# Shaping a minibinder for coactosin-like protein

A phenylalanine on a helix of coactosin-like protein marks the site this 69-residue minibinder is designed to cover. Every structure and binding effect here is predicted by computer, and none is an experimental finding.

Target: MSDASDPAILEAYNDVRNDKTDTDWLAVTYADDSKKKWKLVGKGTGGLEELKGILTEDFRGYGYLRVITGDELSKRAKFVFIRYIGEKVKFLDRATLGVHQADVEKVISEKSINIEASTHGELIYGDIEKRVKIAGGANYGVGK

Starting binder: SLLYKIFKKYYKDYSKDEQIYYVVEIFLDIMEEVIKENKKNGGSKEELEKILDDIEDSGTDLILQVLNQ

In silico complex, binder last:
């Protein structure tokens, strides 16, 4: 069991979901070496490329990203939950993230898809947008 | 390893997912206690980081053995 109750996390989550804010990403990781509490690492308005600036080789944690999808006549905001496990992260931390994912999802609760990545090359905006469109178009209201 | 043999003696009847859960919980508790003892005894940050790194390596080794059983 881990603790994601720091108000900064929920506040950032609400900012990302609010279409009247420019905030389009947040990231969380463990607050300290005990790995029993989560903290907000950052939030911003610079999209996936700005989020990638936090996702280093030794980062382990979660990102949450607003993605705009749809055709020229209908644009919609969709939300992506990203588990990021940098290439230098030890396997105990990978297992620890898996055990604690539900605790984070209690706070960051609404999303269209989940993505796991270990490198920036796995996080391409166009590919993410396509995945979100497929999930929304094929499975409206089901989630995957 | 001796650690895996001891772990398996007590947790063999749990599912693999449950065994992974317990390894994580055990190692997090160990690391928390080491942090507390280092602070209580006035230990250096550098000594703490080295001890925690060794504990993390041991936990990684145990997780990998659970996954390969």
């Amino acid at each position: 069991m881990s603790d994601a109750s720091d108000p900064a996390i929920l506040e950032a989550y609400n900012d990302v979901r609010n279409d009247k804010t420019d905030t389009d990403w947040l990231a969380v990781t463990y607050a300290d070496d005990s790995k029993k509490k989560w903290k907000l690492v950052g939030k911003g308005t610079g999209g996936l490329e700005e989020l990638k600036g936090i996702l280093t080789e030794d980062f382990r944690g979660y990102g949450y990203l607003r993605v705009i999808t749809g055709d020229e006549l209908s644009k919609r905001a969709k939300f992506v939950f990203i588990r990021y496990i940098g290439e230098k992260v030890k396997f105990l931390d990978r297992a620890t993230l898996g055990v604690h994912q539900a605790d984070v999802e209690k706070v960051i609760s609404e999303k269209s898809i989940n993505i796991e990545a270990s490198t920036h090359g796995e996080l391409i905006y166009g590919d993410i947008e396509k995945r979100v469109k497929i999930a929304g178009g094929a499975n409206y209201g089901v989630g995957k | 390893s001796l650690l895996y043999k001891i772990f398996k003696k007590y947790y063999k009847d749990y599912s693999k997912d449950e065994q992974i859960y317990y390894v994580v919980e055990i190692f997090l508790d160990i690391m928390e206690e080491v942090i507390k003892e280092n602070k209580k005894n006035g230990g250096s940050k550098e000594e703490l980081e080295k001890i925690l790194d060794d504990i993390e390596d041991s936990g990684t080794d145990l997780i990998l053995q659970v996954l390969n059983q």

That phenylalanine is the target's F91. With L92, A95, T96 and V99 it forms a largely nonpolar surface, bordered by loop residues D33, S34, K35, K36 and K90. The binder faces it with its second and third helices. Each design is made from, and compared with, the parent sequence, meaning the best so far. Substitutions are always in the binder, and the residues they touch are the target's.

## Design 1: T60V

Q: Binder T60 rests against F91 and hydrogen-bonds to the backbone of L92. Would T60V likely compromise the binder's hold on the target?

A: Yes, the predicted hold is far weaker, so the parent stays. No reliable placement emerges. Valine resembles threonine in shape but lacks its hydroxyl, which suggests the hydrogen bond matters.

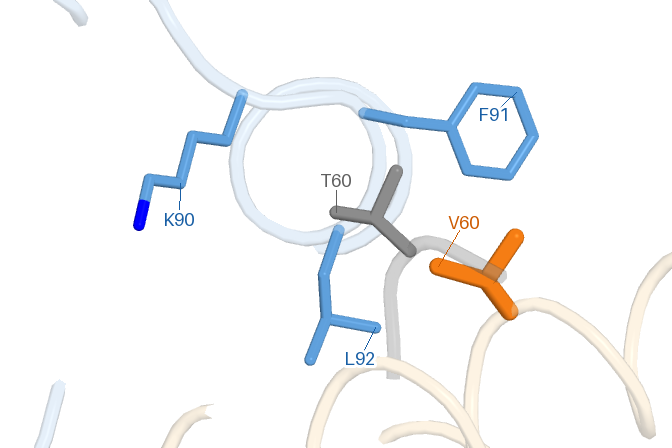
T60V near target K90, F91 and L92, with the old side chain gray, the new one orange and target residues blue. Each close-up shows one of several predicted models, with close polar atoms joined by dashes; a bond that most other predictions lack is treated as absent in the text.

## Design 2: L28I, D29K, I63R, L67F

Q: Binder L28 touches K35 and T96, D29 forms a salt bridge with K36, I63 touches F91 and A95, and L67 meets F91. Would you expect L28I, D29K, I63R and L67F together to destabilise the complex?

A: Yes, it is likely much less stable, and the set is dropped. The binder's position is uncertain. A lysine facing K36 and an arginine on a nonpolar patch are both plausible liabilities, but neither is tested alone.

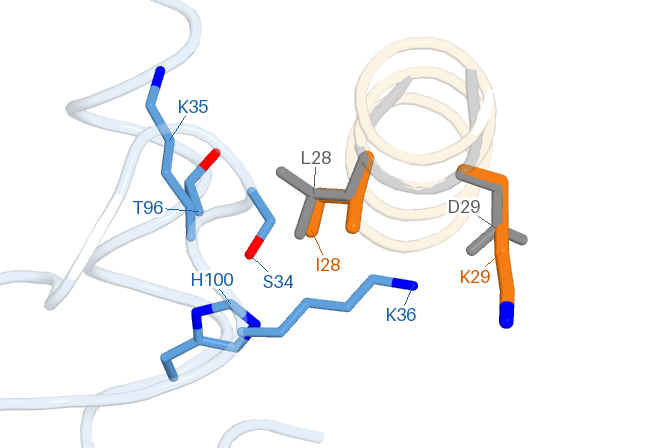
L28I and D29K, laid onto the earlier design's pose, near target K35, K36 and T96.

## Design 3: T60W

Q: Would T60W, replacing the threonine that meets F91 and the L92 backbone, make the binder better?

A: Probably not; it looks worse and is discarded. No dependable pose is found. Tryptophan removes the hydroxyl and may be too bulky so close to the target's backbone.

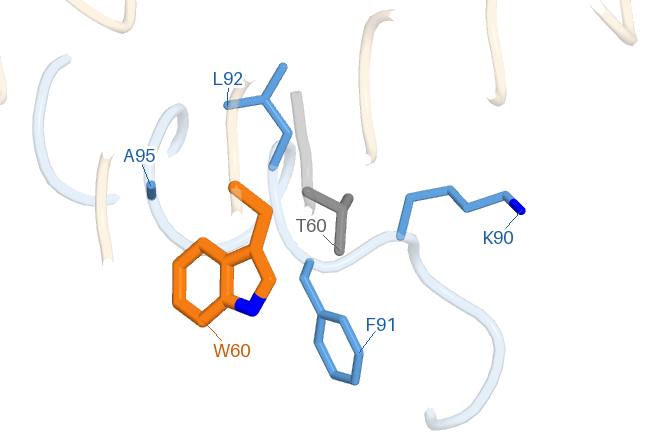
T60W near target F91, L92 and A95.

## Design 4: V24I, I35R, L52Y, L64F

Q: Binder V24 touches A95, T96 and V99, I35 touches D33 and S34, L52 meets D33, and L64 meets F91. Would you expect V24I, I35R, L52Y and L64F to help engage the target?

A: No, they should hinder engagement, and the parent stands. I24 and F64 keep their partners, but R35 and Y52 make no lasting contact. The binder also loses D57's salt bridge to K90, T60's hydrogen bond to L92 and L67's contact with F91. The larger side chains may collectively shift the helices.

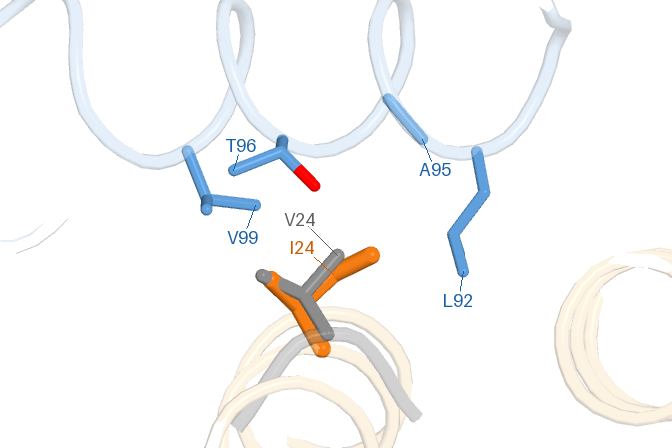
V24I near target A95, T96 and V99.

## Design 5: L64W

Q: Binder L64 lies against F91. What's L64W likely to do to binding?

A: Likely diminish it, so leucine stays. The model cannot place this binder with confidence. Tryptophan might seem a natural partner for an aromatic ring, but there may be too little room for it.

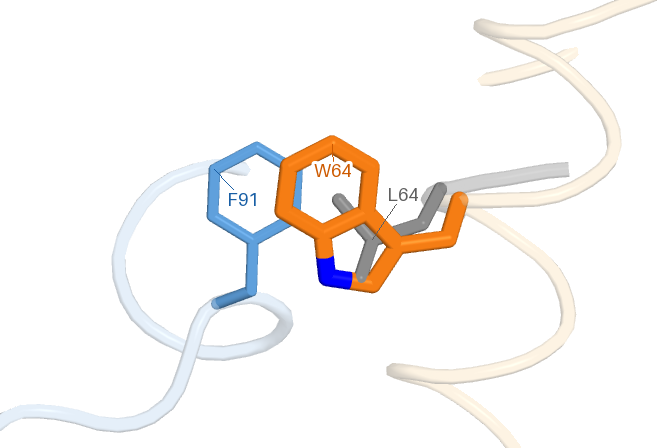
L64W beside target F91.

## Design 6: L28H, I35N, L52N, L64G

Q: Binder L28 touches K35 and T96, I35 and L52 meet the D33 loop, and L64 meets F91. Would L28H, I35N, L52N and L64G likely compromise the hold?

A: Yes, likely severely, and none is kept. No trustworthy pose results. The set strips nonpolar surface from both helices and adds a glycine that could loosen one, though the blame cannot be divided.

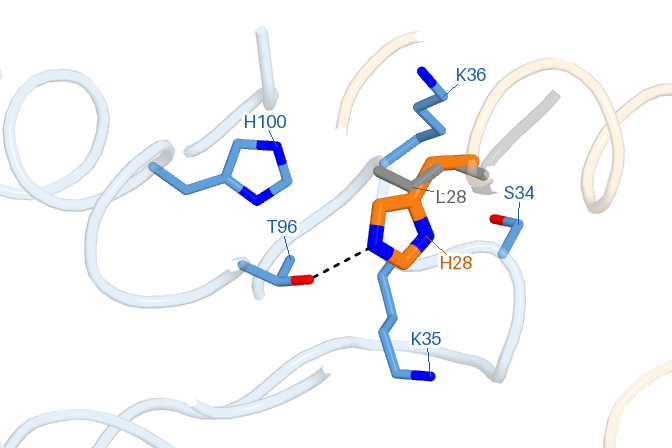
L28H near target K35, K36 and T96.

## Design 7: E56R

Q: Binder E56 forms a salt bridge with K35 and touches L92, while lying near the like-charged D93. Would you expect E56R to destabilise the complex?

A: Yes, the predicted complex is far less stable, and the parent remains. Its geometry becomes uncertain. Arginine could in principle pair with D93, but replacing attraction to K35 with repulsion probably costs more.

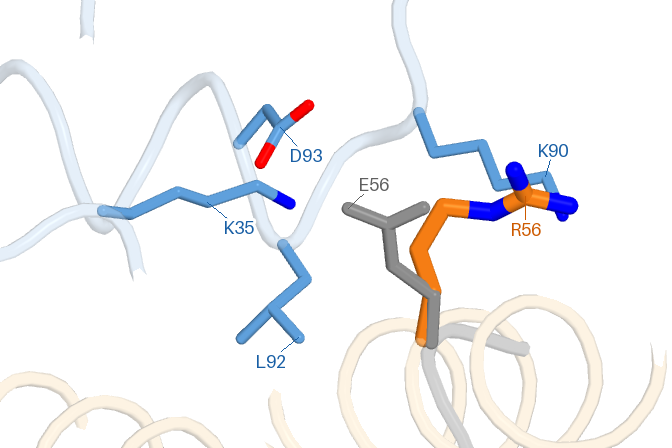
E56R, laid onto the earlier design's pose, near target K35, K90, L92 and D93.

## Design 8: T60L

Q: Would T60L, at the threonine touching F91 and bonding to the L92 backbone, make the binder better?

A: Probably not; it looks far worse and is set aside. Again no reliable placement appears. Valine, tryptophan and leucine differ in size but all lack a hydroxyl, pointing to that group as the likely requirement.

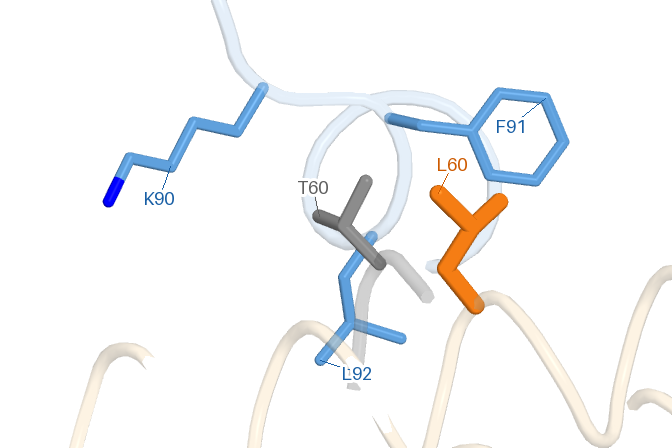
T60L near target K90, F91 and L92.

## Design 9: M31R

Q: Binder M31 only grazes K35. Would you expect M31R to help engage the target?

A: Yes, it should help greatly, and this becomes the parent sequence. R31 hydrogen-bonds to the backbone of D33 and lies along K35. Binder E56 and T60 gain hydrogen bonds to the backbones of D93 and F91, respectively. Arginine's long reach and hydrogen-bond donors seem to anchor the loop, outweighing the like charge of K35.

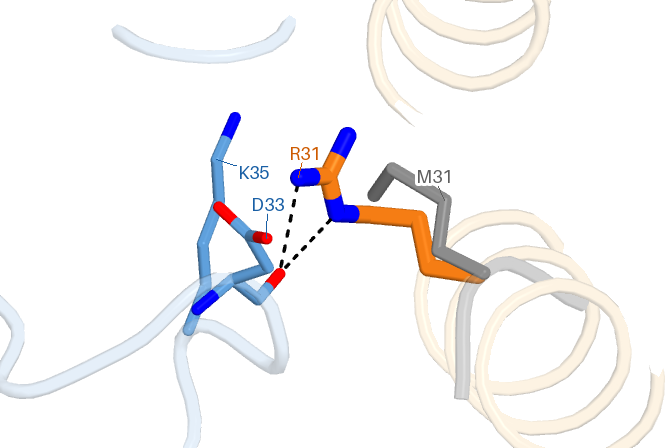
M31R near target D33 and K35.

## Design 10: E56D

Q: Binder E56 now pairs with K35, touches K90 and L92, and hydrogen-bonds to the backbone of the like-charged D93. What's E56D likely to do to binding?

A: Likely enhance it, and it joins R31 in the parent sequence. D56 keeps the K35 salt bridge and L92 contact and is still near D93, but gives up the K90 contact and the hydrogen bond. Binder T60 loses its bond to F91, while D53 gains a salt bridge and a backbone hydrogen bond with K90. The shorter acid may let the helix settle better against that lysine.

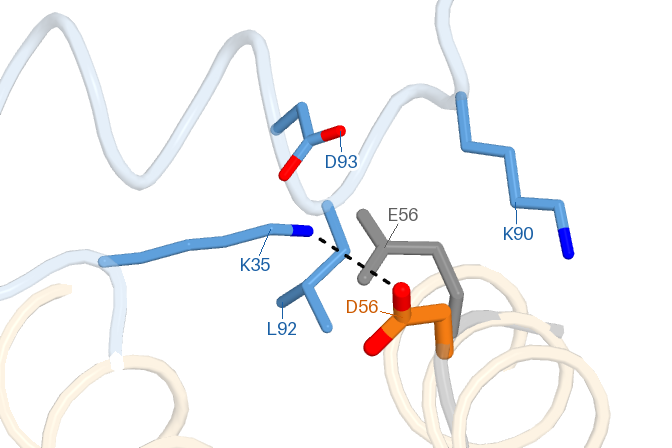
E56D near target K35, K90, L92 and D93.

## Design 11: R31E

Q: Binder R31 bonds to the D33 backbone and lies along the positive K35. Would R31E likely compromise the hold?

A: Yes, the predicted hold weakens greatly, so arginine stays. E31 forms a salt bridge with K35 but loses the backbone bond. Binder L28, L52 and D53 lose interactions with K36, D33 and K90, respectively, while Y21 gains a bond to the M1 backbone and D56 touches K90. Matching K35's charge apparently cannot replace anchoring the loop.

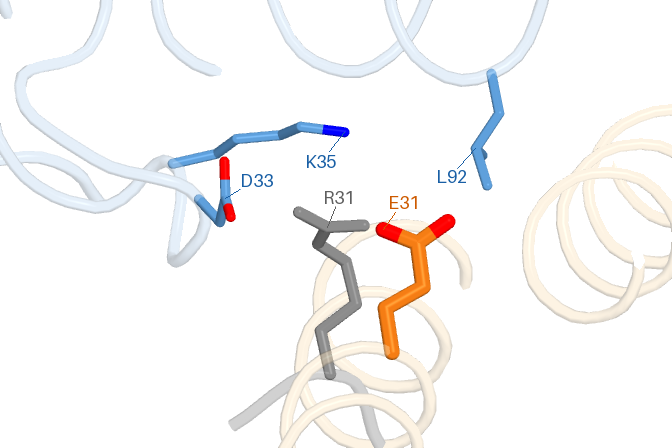
R31E near target D33, K35 and L92.

## Design 12: D54I

Q: Binder D54 has no lasting contact with the target. Would you expect D54I to destabilise the complex?

A: No, stability likely stays about the same, and the parent is retained. I54 makes no lasting contact either, which probably explains why so different a side chain matters so little.

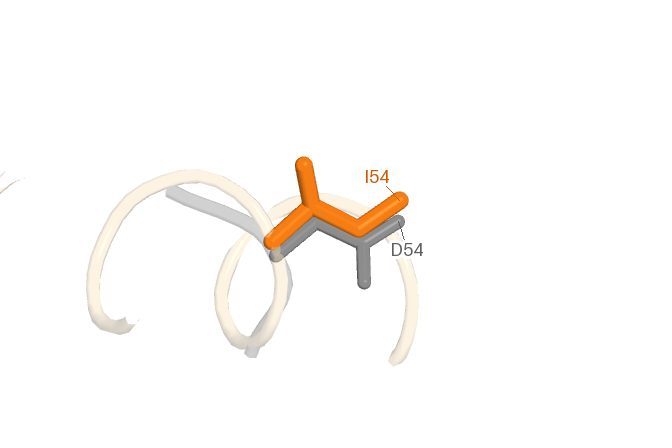
D54I, with no target residue close enough to draw.

## Design 13: R31I

Q: Would R31I, replacing the arginine that meets K35 and the D33 backbone, make the binder better?

A: Probably not; it looks far worse, and R31 remains. I31 only brushes D33, S34 and K35. Binder L28 loses K36, and new contacts from I35 to S34, D56 to K90 and I63 to L92 do not appear to compensate. Like methionine and glutamate, isoleucine has no side-chain donor for the D33 backbone.

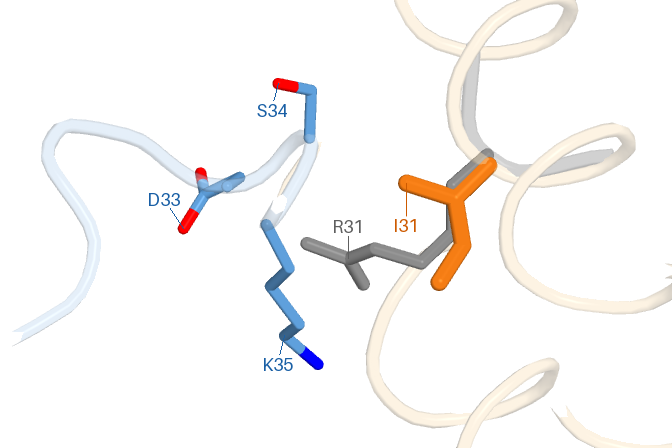
R31I near target D33, S34 and K35.

## Design 14: K9S, I20V, V34A, T60S

Q: Binder K9 and V34 make no lasting target contact, I20 grazes A95, and T60 touches F91 and bonds to the L92 backbone. Would you expect K9S, I20V, V34A and T60S to help engagement?

A: Yes, they should help, and all enter the parent sequence. S60 still touches F91 and hydrogen-bonds to the backbones of both F91 and L92. S9 and A34 stay out of contact, and V20 still grazes A95. A smaller hydroxyl-bearing residue plausibly fits better, but the gain can only be credited to the set.

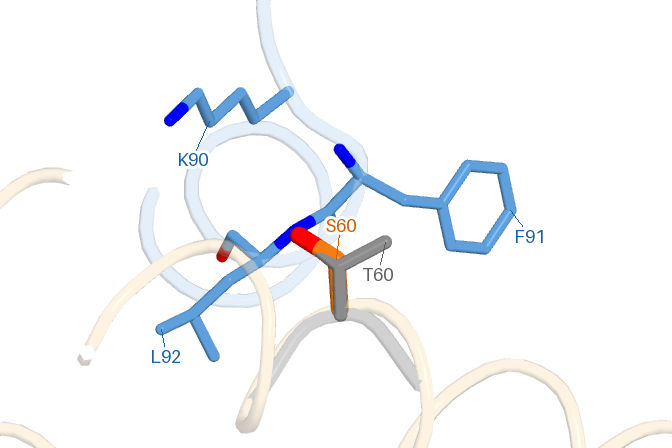
T60S near target K90, F91 and L92.

## Design 15: Y21F, L28Y, I63S, L67F

Q: In this parent, binder Y21 touches V99, L28 touches T96, I63 touches A95, and L67 has no lasting contact. What are Y21F, L28Y, I63S and L67F likely to do to binding?

A: Likely diminish it greatly, so they are dropped. F21 keeps V99, Y28 moves to S34, K35 and K36, and S63 and F67 touch F91. Binder D56 loses its salt bridge to K35. The tyrosine may disturb that lysine, though no substitution is isolated.

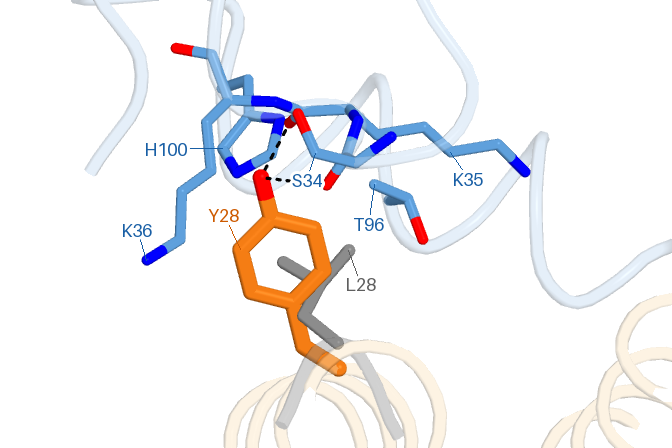
L28Y near target S34, K35, K36 and T96.

## Design 16: R31E, L52I, D57E, S60T

Q: Binder R31 and S60 bond to the target's backbone, L52 touches D33, and D57 pairs with K90. Would R31E, L52I, D57E and S60T likely compromise the hold?

A: Yes, likely severely, and the parent stands. E31 pairs with K35, I52 and E57 lose their partners, and T60 touches F91 without hydrogen bonding. Binder D56 loses its K35 salt bridge, I35 its D33 contact and D53 its backbone bond to K90, although Y21 gains M1 and D56 gains K90. R31E looks very harmful alone in design 11, so the others' share is unclear.

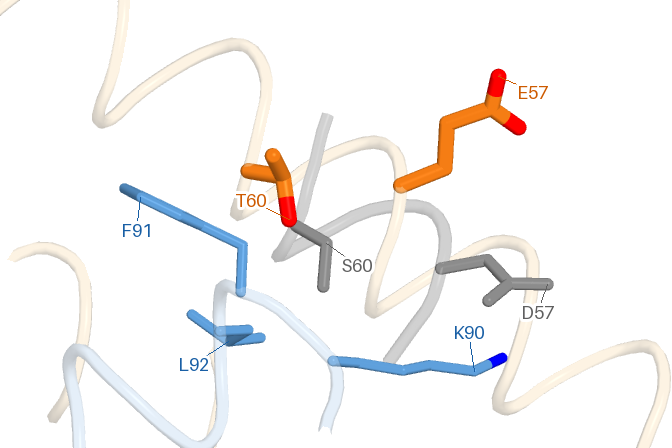
S60T and D57E near target K90, F91 and L92.

## Design 17: L52K

Q: Binder L52 rests against the acidic D33. Would you expect L52K to destabilise the complex?

A: Yes, it is likely far less stable, so leucine stays. K52 forms a salt bridge with D33, but binder L28, R31 and I35 lose their packing against T96, K35 and D33, respectively. The lysine may compete with R31 for the loop and unsettle the surrounding fit.

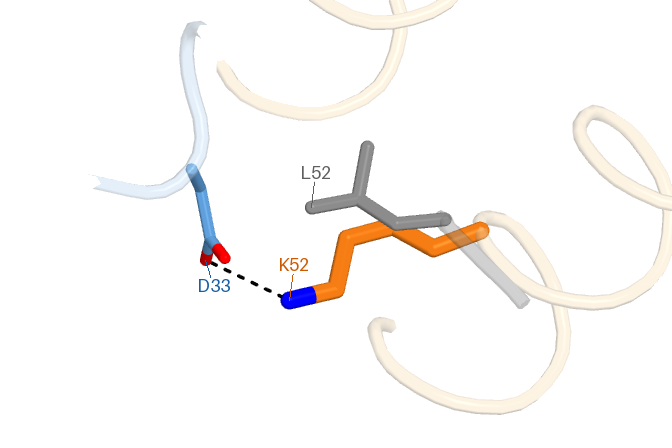
L52K beside target D33.

## Design 18: V24P

Q: Binder V24 nestles among A95, T96 and V99. Would V24P make the binder better?

A: Probably not; it looks worse and is not kept. P24 touches the same residues, while binder I63 loses A95. Proline cannot donate a helical backbone hydrogen bond, so it may distort the second helix.

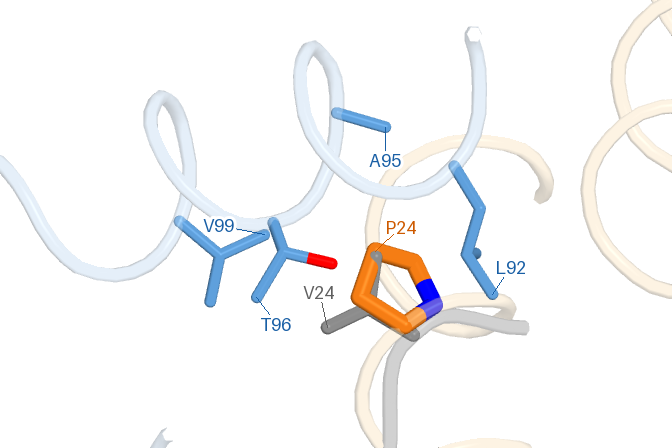
V24P near target A95, T96 and V99.

## Design 19: L64S

Q: Binder L64 sits against F91. Would you expect L64S to help engage the target?

A: No, predicted engagement is about the same, and the parent is retained. S64 still touches F91. Alongside the tryptophan result, this suggests the position tolerates shrinking better than growing.

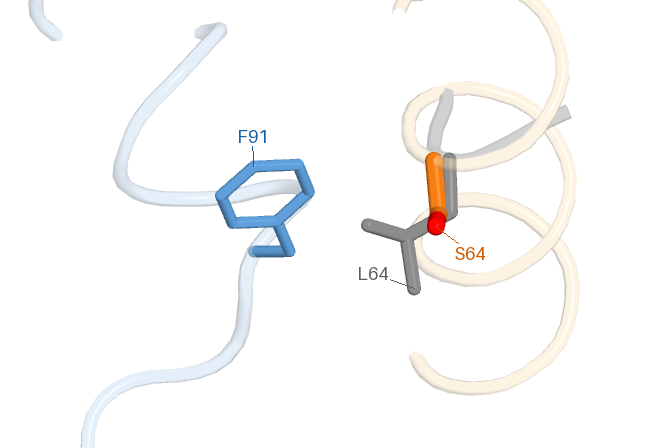
L64S beside target F91.

## What the target wants

The best overall is design 14, predicted to bind far better than the start and with a confidently modelled interface. It carries K9S, I20V, M31R, V34A, E56D and T60S.

Final binder: SLLYKIFKSYYKDYSKDEQVYYVVEIFLDIREEAIKENKKNGGSKEELEKILDDIDDSGSDLILQVLNQ

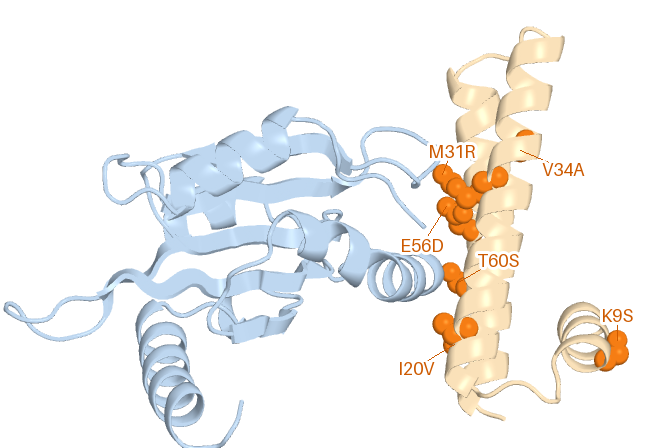
The whole final complex, with the target pale blue, the binder pale orange and side chains that differ from the start as orange spheres.

The predictions favor a binder that reaches the target's backbone, with arginine at binder position 31 for D33 and a small hydroxyl-bearing residue at 60 for F91 and L92. They favor an acid at 56, preferably aspartate, to meet K35. Binder D53 and D57 pair with K90, and D29 with K36, though none is tested alone.

Around these polar contacts, binder Y21, V24, F27, L28, I63 and L64 cover the target's helical surface from F91 to V99, while I35 and L52 rest against D33. Position 54 appears tolerant, and 64 accepts serine.

The predictions disfavor losing the hydroxyl at 60, arginine at 56, tryptophan at 64 and proline at 24. They also disfavor glutamate at 31 and lysine at 52, where an inviting new salt bridge comes at the expense of the surrounding contacts.